Side-chain changes in a nanobody directed at a DinB-like protein

The surface covered by the nanobody was largely helical, with acidic side chains along one stretch, arginines along another and leucines among both. It belonged to a DinB-like domain-containing protein from Actinomycetota. All structures were computed, and every effect on binding came from calculation rather than experiment.

Target sequence: MYDLTRATDVASLATEHAVEYADLLLTDSPKLRQRPAPEVWSPLEYACHMRDVLFVQRERALAARRWDTPEATPMGRDERVEHDGYADQRPSDVGRQLRDAAQLFANVLDRLKDEDWERTLIYSFPQRQERSVRWLALHTLHELRHHLRDMHLQLDS

Starting nanobody: QVQLVESGGGLVQPGGSLRLSCAASGFTLSKYLVNWYRQVPGQGLEWVTSIFTDGFTLYADSVKGRFTVSRDNPKSTVSLQMNSLKPEDTGVYYCMARSVRNIRLRHWGQGTQVTVSS

Structure prediction before any mutation:
């Protein structure tokens, strides 16, 4: 599925994608906060989600450096939407926070030694499976790309 | 002087093809994400496609499968190949280069007219 040889590109690409998220969040549009359907997040909620994914993935990468095959427990994606009040957050704050989260994630990736990339963690989604740090990085980029498309389509609808 | 210039627009029959070009001068396009937008008569500005510095692309549903964006970093150009053109594709097409280092730094082209007429 992922080309694991491309994992070292993720640090720079994650920061590049964060810039596009932050720019879309500067859009003066009520659509930023509108869910197109009850079970489909708004652009702002997707951006909050990706900010938090970047923080969580950073911690998972750090844990894989410290411990042999640690557990990456589920982040509670649906609970966070309500518990952290995603819909109420300010788009400009989220944009800044998302860029900072990407930079922090990139810093961890840029400092991995060759052997660190091969270390593993138990990833819970979609099912519990052992994954390398290479996979974790590429999966994070995949999620950034997936939800950026969601944001573009909703803001242009 | 920093410029971003579109070219390749024109009049074409439905089902035809055009290739738009977006050329940068005074800056290096390889460090920029490039978006294409169009202004369709009677409508606002519509996002068409994005191309990232590594060549990753996103497309609006209305053009997916018909349009292909590509970049040639040594030549500082981005191209938009438009196939199977429809009358609803008529509009002024703009490229916009966005700096990944400075979110507020954007370079817009002047636009190029595409007319699809039966």
């Amino acid at each position: 599925m992922y080309d694991l040889t491309r994992a070292t590109d993720v640090a720079s690409l994650a920061t590049e994608h964060a810039v596009e998220y932050a720019d879309l969040l500067l859009t003066d549009s009520p659509k930023l906060r509108q869910r197109p359907a009850p079970e489909v997040w708004s652009p702002l909620e997707y951006a909050c989600h990706m900010r938090d994914v970047l923080f969580v993935q950073r911690e998972r990468a750090l844990a894989a450096r410290r411990w042999d095959t640690p557990e990456a427990t589920p982040m509670g994606r649906d609970e966070r939407v309500e518990h952290d009040g995603y819909a109420d957050q300010r788009p400009s704050d989220v944009g800044r926070q998302l860029r900072d989260a990407a930079q922090l994630f990139a810093n961890v990736l840029d400092r991995l030694k060759d052997e660190d990339w091969e270390r593993t963690l138990i990833y819970s989604f979609p099912q519990r499976q052992e994954r390398s740090v290479r996979w974790l990085a590429l999966h994070t980029l995949h999620e950034l790309r997936h939800h950026l498309r969601d944001m573009h389509l909703q803001l242009d609808s | 002087q920093v410029q971003l210039v579109e070219s390749g627009g024109g009049l074409v029959q439905p089902g035809g093809s055009l290739r738009l070009s977006c050329a940068a001068s005074g800056f290096t396009l390889s460090k920029y994400l490039v978006n294409w937008y169009r202004q369709v008569p009677g409508q606002g500005l519509e996002w068409v496609t994005s191309i990232f510095t590594d060549g990753f692309t996103l497309y609006a549903d209305s053009v997916k499968g018909r349009f292909t964006v590509s970049r040639d970093n040594p030549k500082s150009t981005v191209s938009l190949q438009m196939n199977s053109l429809k009358p609803e594709d008529t509009g002024v097409y703009y490229c916009m280069a966005r700096s990944v280092r400075n979110i507020r730094l954007r370079h817009w082209g002047q636009g190029t007219q595409v007319t699809v007429s039966s």

Residues are numbered sequentially along each chain, not by an antibody convention. The covered surface ran from target Leu13 to Leu26 and from Arg145 to the chain's end. Each step changed the nanobody and was compared with the reference, the best design up to that point.

Step 1. The binder with Phe52 changed to Leu in CDR2 was predicted to bind far less avidly than the reference. The ring had rested against target Glu16, His17 and Leu148. The variant could not be placed reliably, suggesting that a smaller, branched side chain bridged these residues poorly.

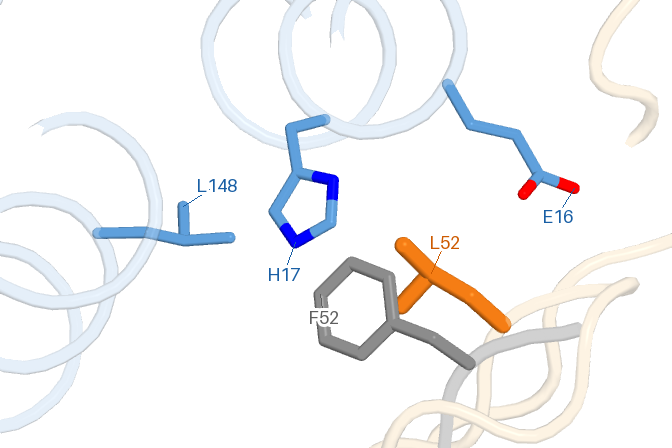
Phe52 to Leu beside Glu16, His17 and Leu148, with the old side chain gray, the new one orange and target residues blue. Here and below, any dashes link polar atoms that lie close in one sampled model; only those that persist from model to model count as bonds in the text.

Step 2. Given Phe52 to Trp and Asp54 to Asn in CDR2, the model expected greatly diminished binding. No dependable pose emerged. Asp54 had touched target Leu13 and formed a salt bridge with Arg145, which neutral Asn cannot do. Either the lost charge or the bulkier ring could have been responsible.

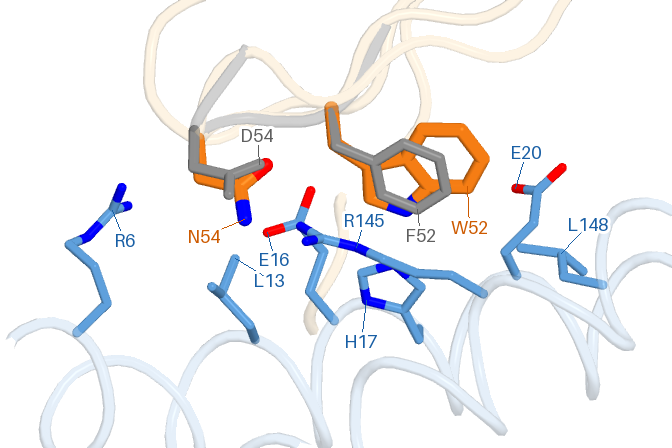
Phe52 to Trp and Asp54 to Asn, overlaid on the earlier pose, near target Glu16, His17 and Arg145.

Step 3. Phe52 to Tyr appeared detrimental to predicted binding. The ring still met target Glu16, His17 and Leu148, and binder Asn35 gained a hydrogen bond to Glu20, so the contacts did not explain the decline.

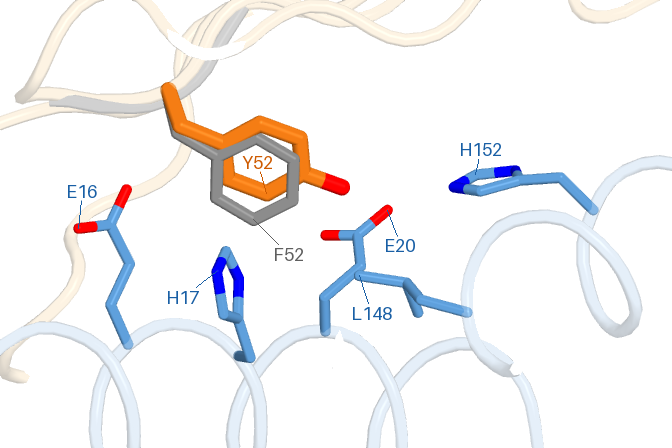
Phe52 to Tyr with target Glu16, His17, Glu20 and Leu148.

Step 4. With Leu33 changed to Ser in CDR1, the binder was expected to bind more avidly, and it became the reference. Leu had pressed against target Glu20, whereas Ser only grazed Glu16 and Glu20, and binder Ser50 gained a hydrogen bond to Glu20. Removing hydrophobic bulk probably gave this carboxylate better access to polar partners.

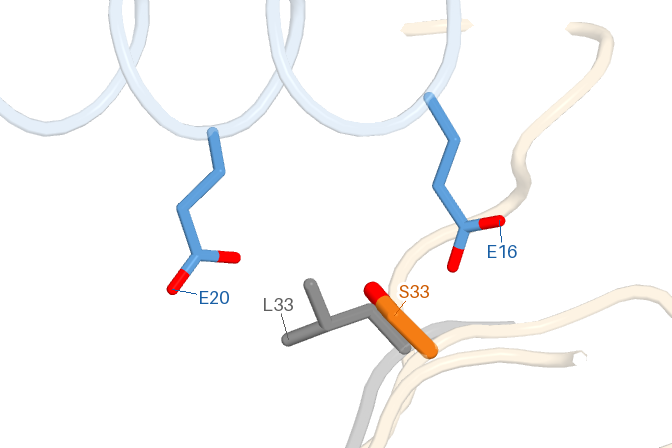
Leu33 to Ser beside target Glu16 and Glu20.

Step 5. Given Thr53 to Gly in CDR2, predicted binding fell sharply. Thr had held target Glu16 through backbone and side-chain hydrogen bonds and through packing. Gly kept only the backbone bond, and new contacts from CDR3 evidently did not compensate.

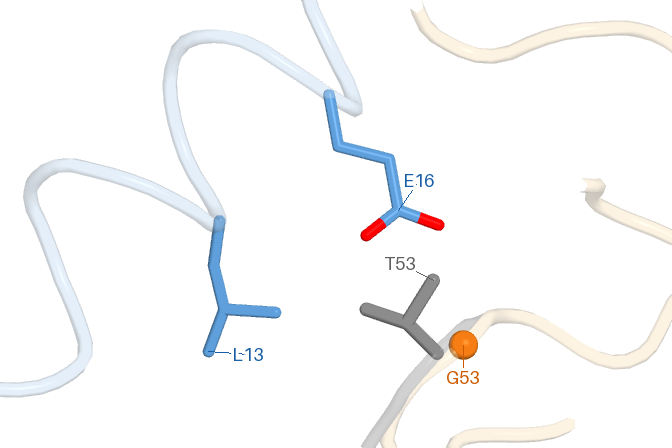
Thr53 to Gly near target Leu13 and Glu16.

Step 6. Thr53 to Ser with Asp54 to Ser appeared highly detrimental in the model. Ser53 preserved the hydrogen bonds to target Glu16 but not the packing, while Ser54 lost the Arg145 salt bridge and merely brushed Leu13 and Glu16. The two effects could not be separated.

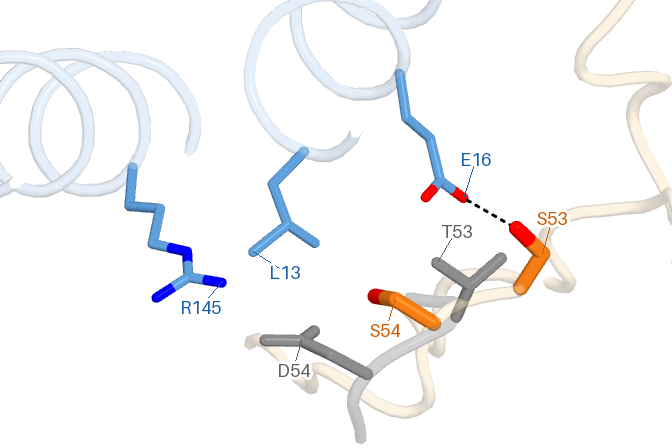
Thr53 to Ser and Asp54 to Ser with target Leu13, Glu16 and Arg145.

Step 7. The binder with Asn35 to Asp in CDR1 and Val100 to Thr in CDR3 was predicted to bind much less avidly. Its placement was uncertain. Asn35 had hydrogen-bonded to target Glu20, which Asp might repel, while Thr added polarity where Val had lain against Glu16.

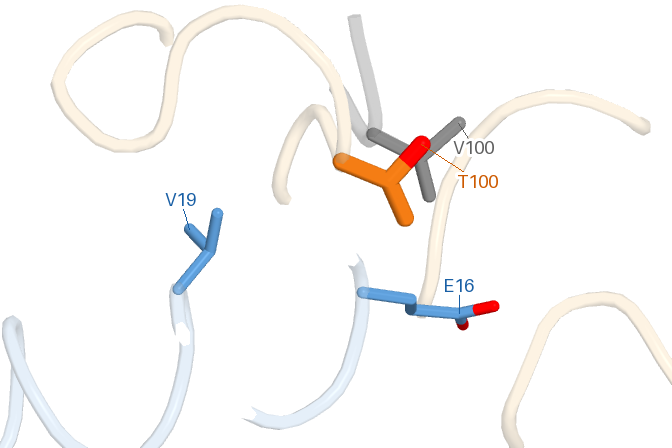
Val100 to Thr, overlaid on the earlier pose, near target Glu16 and Val19.

Step 8. Given Phe52 to Leu and Leu58 to Thr in CDR2, the model expected far weaker binding. It found no convincing pose. Leu58 had covered target Leu148 and Arg149, but its contribution remained unclear, since Leu52 alone had been similarly disruptive in step 1.

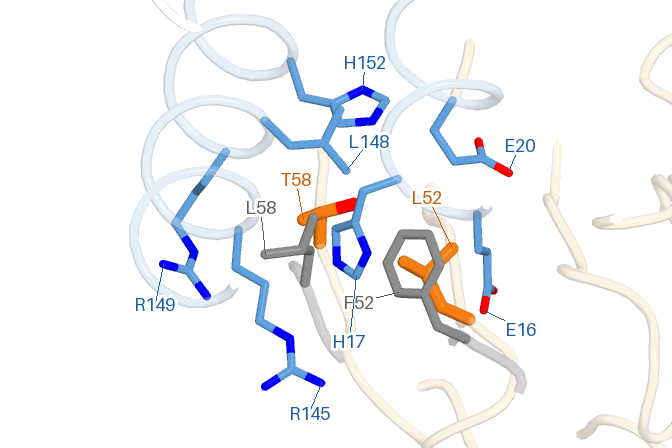
Phe52 to Leu and Leu58 to Thr near target His17, Leu148 and Arg149.

Step 9. Phe52 to Tyr with Arg98 to Leu in CDR3 appeared beneficial to predicted binding, and both were carried forward. Tyr kept the ring's contacts and added a hydrogen bond to target Glu20, while binder Ser50 lost its own. Leu98 gave up salt bridges to Glu20 and Asp23 but lay against both residues and Val19. Framework Trp47 also gained contacts with target Arg149, Leu153 and Asp156. Since Tyr52 had been unfavorable in step 3, its value may have depended on Leu98, the intervening Ser33, or both.

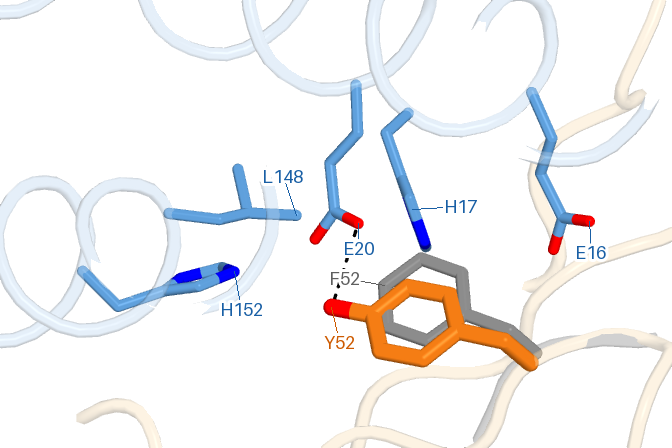
Phe52 to Tyr among target Glu16, His17, Glu20, Leu148 and His152.

Step 10. With Tyr52 to Arg and Phe56 to Tyr in CDR2, the binder was expected to bind far less avidly. No reliable complex was obtained. Although Arg might seem suited to nearby glutamates, it removed the ring spanning target His17 and Leu148. Tyr56, replacing a ring that lay on Arg145, was not tested alone.

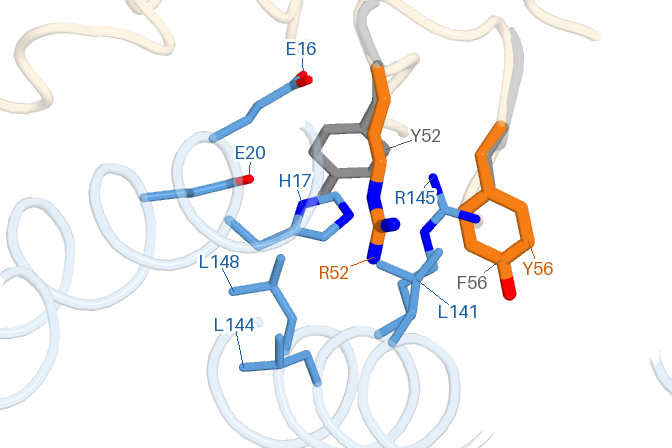
Tyr52 to Arg and Phe56 to Tyr, overlaid on the earlier pose, near target Glu20, Arg145 and Leu148.

Step 11. Given Ser33 to Tyr and Val100 to Asn, computed binding was greatly diminished. Tyr33 pressed against target Glu16 and Glu20, and Asn100 still touched Glu16, but binder Trp47 and Tyr59 lost contact with Arg149. Renewed crowding at position 33 would fit step 4, although Asn100 may have contributed.

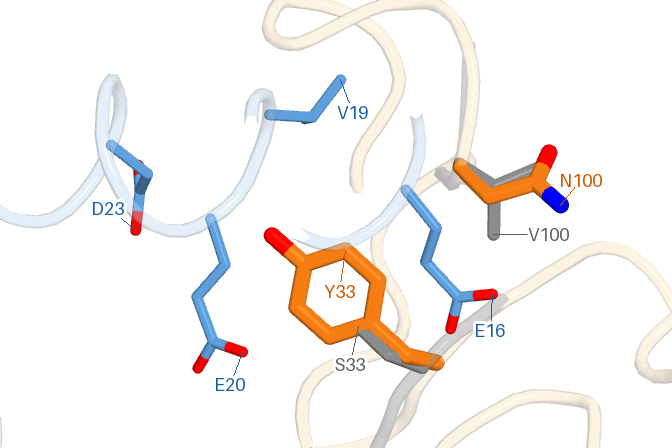
Ser33 to Tyr and Val100 to Asn beside target Glu16, Val19 and Glu20.

Step 12. Asp54 to Glu appeared strongly detrimental to modelled binding. The longer side chain still touched target Leu13 but lost the Arg145 salt bridge, and binder Asn35 and Tyr52 lost their hydrogen bonds to Glu20. Charge alone seemed insufficient without the right reach.

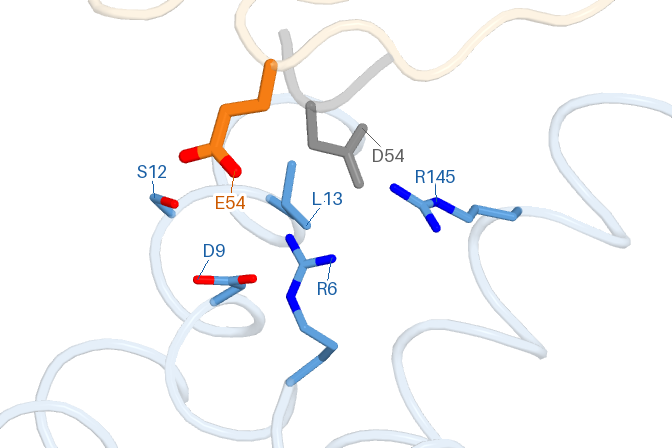
Asp54 to Glu near target Leu13 and Arg145.

Step 13. The binder with Ser50 to Ile in CDR2 and Met96 to Ile in CDR3 was predicted to bind much less avidly. Ser50 had only skirted target Glu20, whereas Ile50 pressed on it and may have displaced binder Tyr52, which lost contact with that residue. Ile96 also lacked Met's faint contact with Asp23.

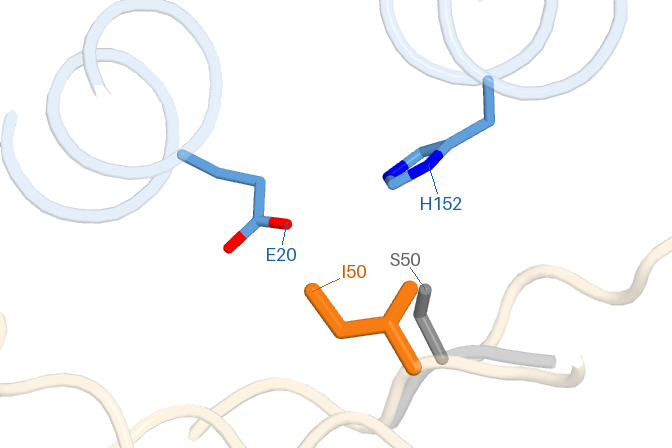
Ser50 to Ile beside target Glu20 and His152.

Step 14. Given Leu105 to Asp and Arg106 to Lys in CDR3, the model expected improved binding, and both entered the reference. Lys retained the salt bridge to target Asp23 and added packing against it, while binder Asn35 gained a hydrogen bond to His152. Position 105 made no lasting contact before or after, but an indirect contribution could not be excluded.

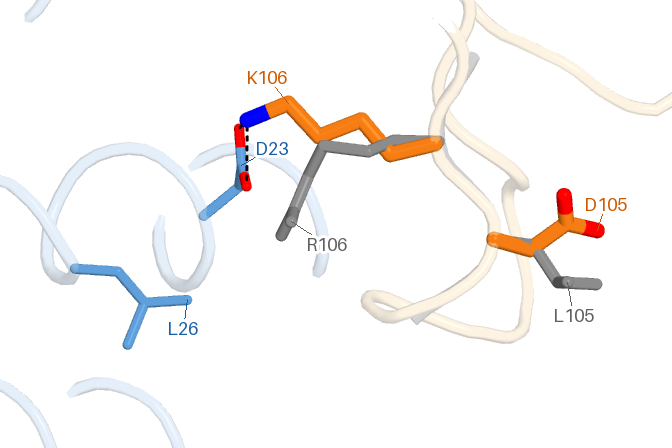
Leu105 to Asp and Arg106 to Lys near target Asp23 and Leu26.

Step 15. Asp54 to Tyr appeared very damaging to predicted binding. The ring touched target Ser12 and Leu13 but forfeited the Arg145 salt bridge, and binder Asn35 lost its hydrogen bonds. As in step 12, disturbing this ion pair seemed to unsettle other contacts.

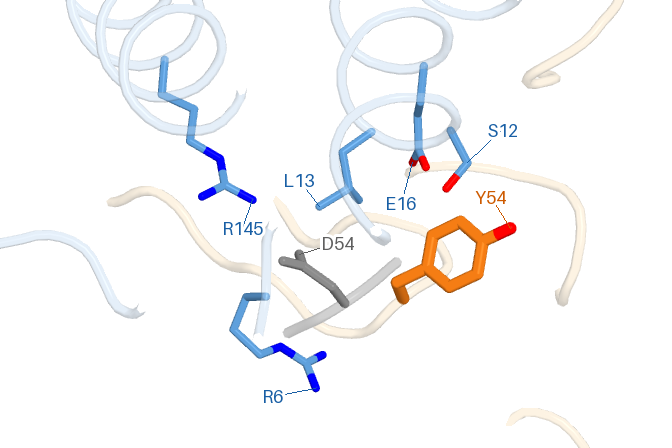
Asp54 to Tyr with target Ser12, Leu13 and Arg145.

Step 16. With Phe56 changed to His, the binder was expected to bind about as avidly as the reference, which was retained. His lay on target Arg145 as Phe had, although binder Leu58 lost contact with Arg149. A smaller, more polar ring apparently sufficed here.

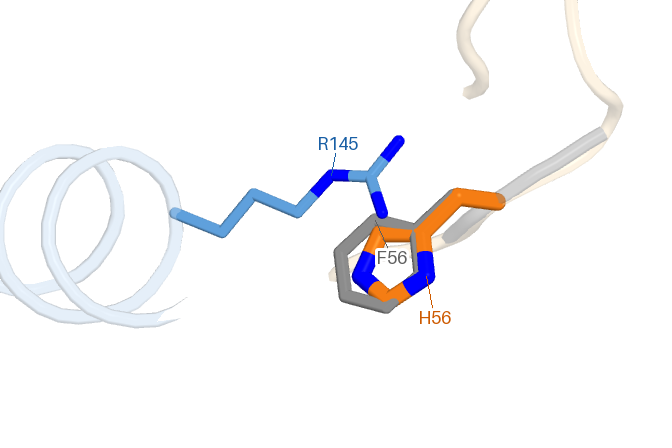
Phe56 to His against target Arg145.

Step 17. Given Ser50 to Asp and Phe56 to Asp, predicted binding dropped steeply. The nanobody adopted a different pose, in which Asp50 paired with target Arg149 and Asp56 with Arg145 and His142. These attractions apparently did not make up for the original fit, perhaps disrupted by placing an acid beside Glu20.

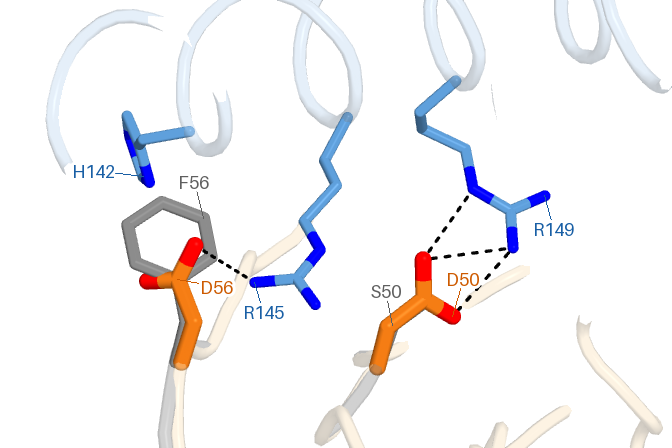
Ser50 to Asp and Phe56 to Asp with target His142, Arg145 and Arg149, the old binder overlaid on the new pose.

The best design overall came from step 14 and carried Leu33 to Ser, Phe52 to Tyr, Arg98 to Leu, Leu105 to Asp and Arg106 to Lys. Its interface was modelled with confidence, and it was predicted to bind far better than the starting nanobody.

Final nanobody: QVQLVESGGGLVQPGGSLRLSCAASGFTLSKYSVNWYRQVPGQGLEWVTSIYTDGFTLYADSVKGRFTVSRDNPKSTVSLQMNSLKPEDTGVYYCMALSVRNIRDKHWGQGTQVTVSS

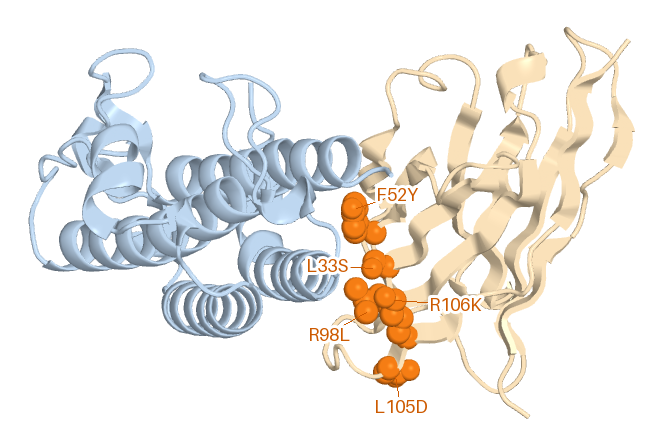
The final complex, with the target pale blue, the binder pale orange and the changed side chains as orange spheres.

For this target, the predictions favored a CDR2 with a six-membered aromatic ring at position 52, Thr53 holding target Glu16, and Asp54 reaching Arg145, against which either Phe56 or His56 could lie. Around target Glu20 they favored a small residue at binder position 33 and neutral hydrogen-bond donors, Asn35 and, in the final setting, Tyr52. Binder Trp47 and Leu58 supplied hydrophobic cover from target Leu148 to Leu153, while Leu98 and Lys106, each introduced with a partner change, supplied packing and positive charge near Asp23. The predictions disfavored Leu52, removal of the Thr53 side chain and every tested replacement of Asp54. Less certainly, because those changes came in pairs, they also argued against adding bulk or negative charge beside target Glu20.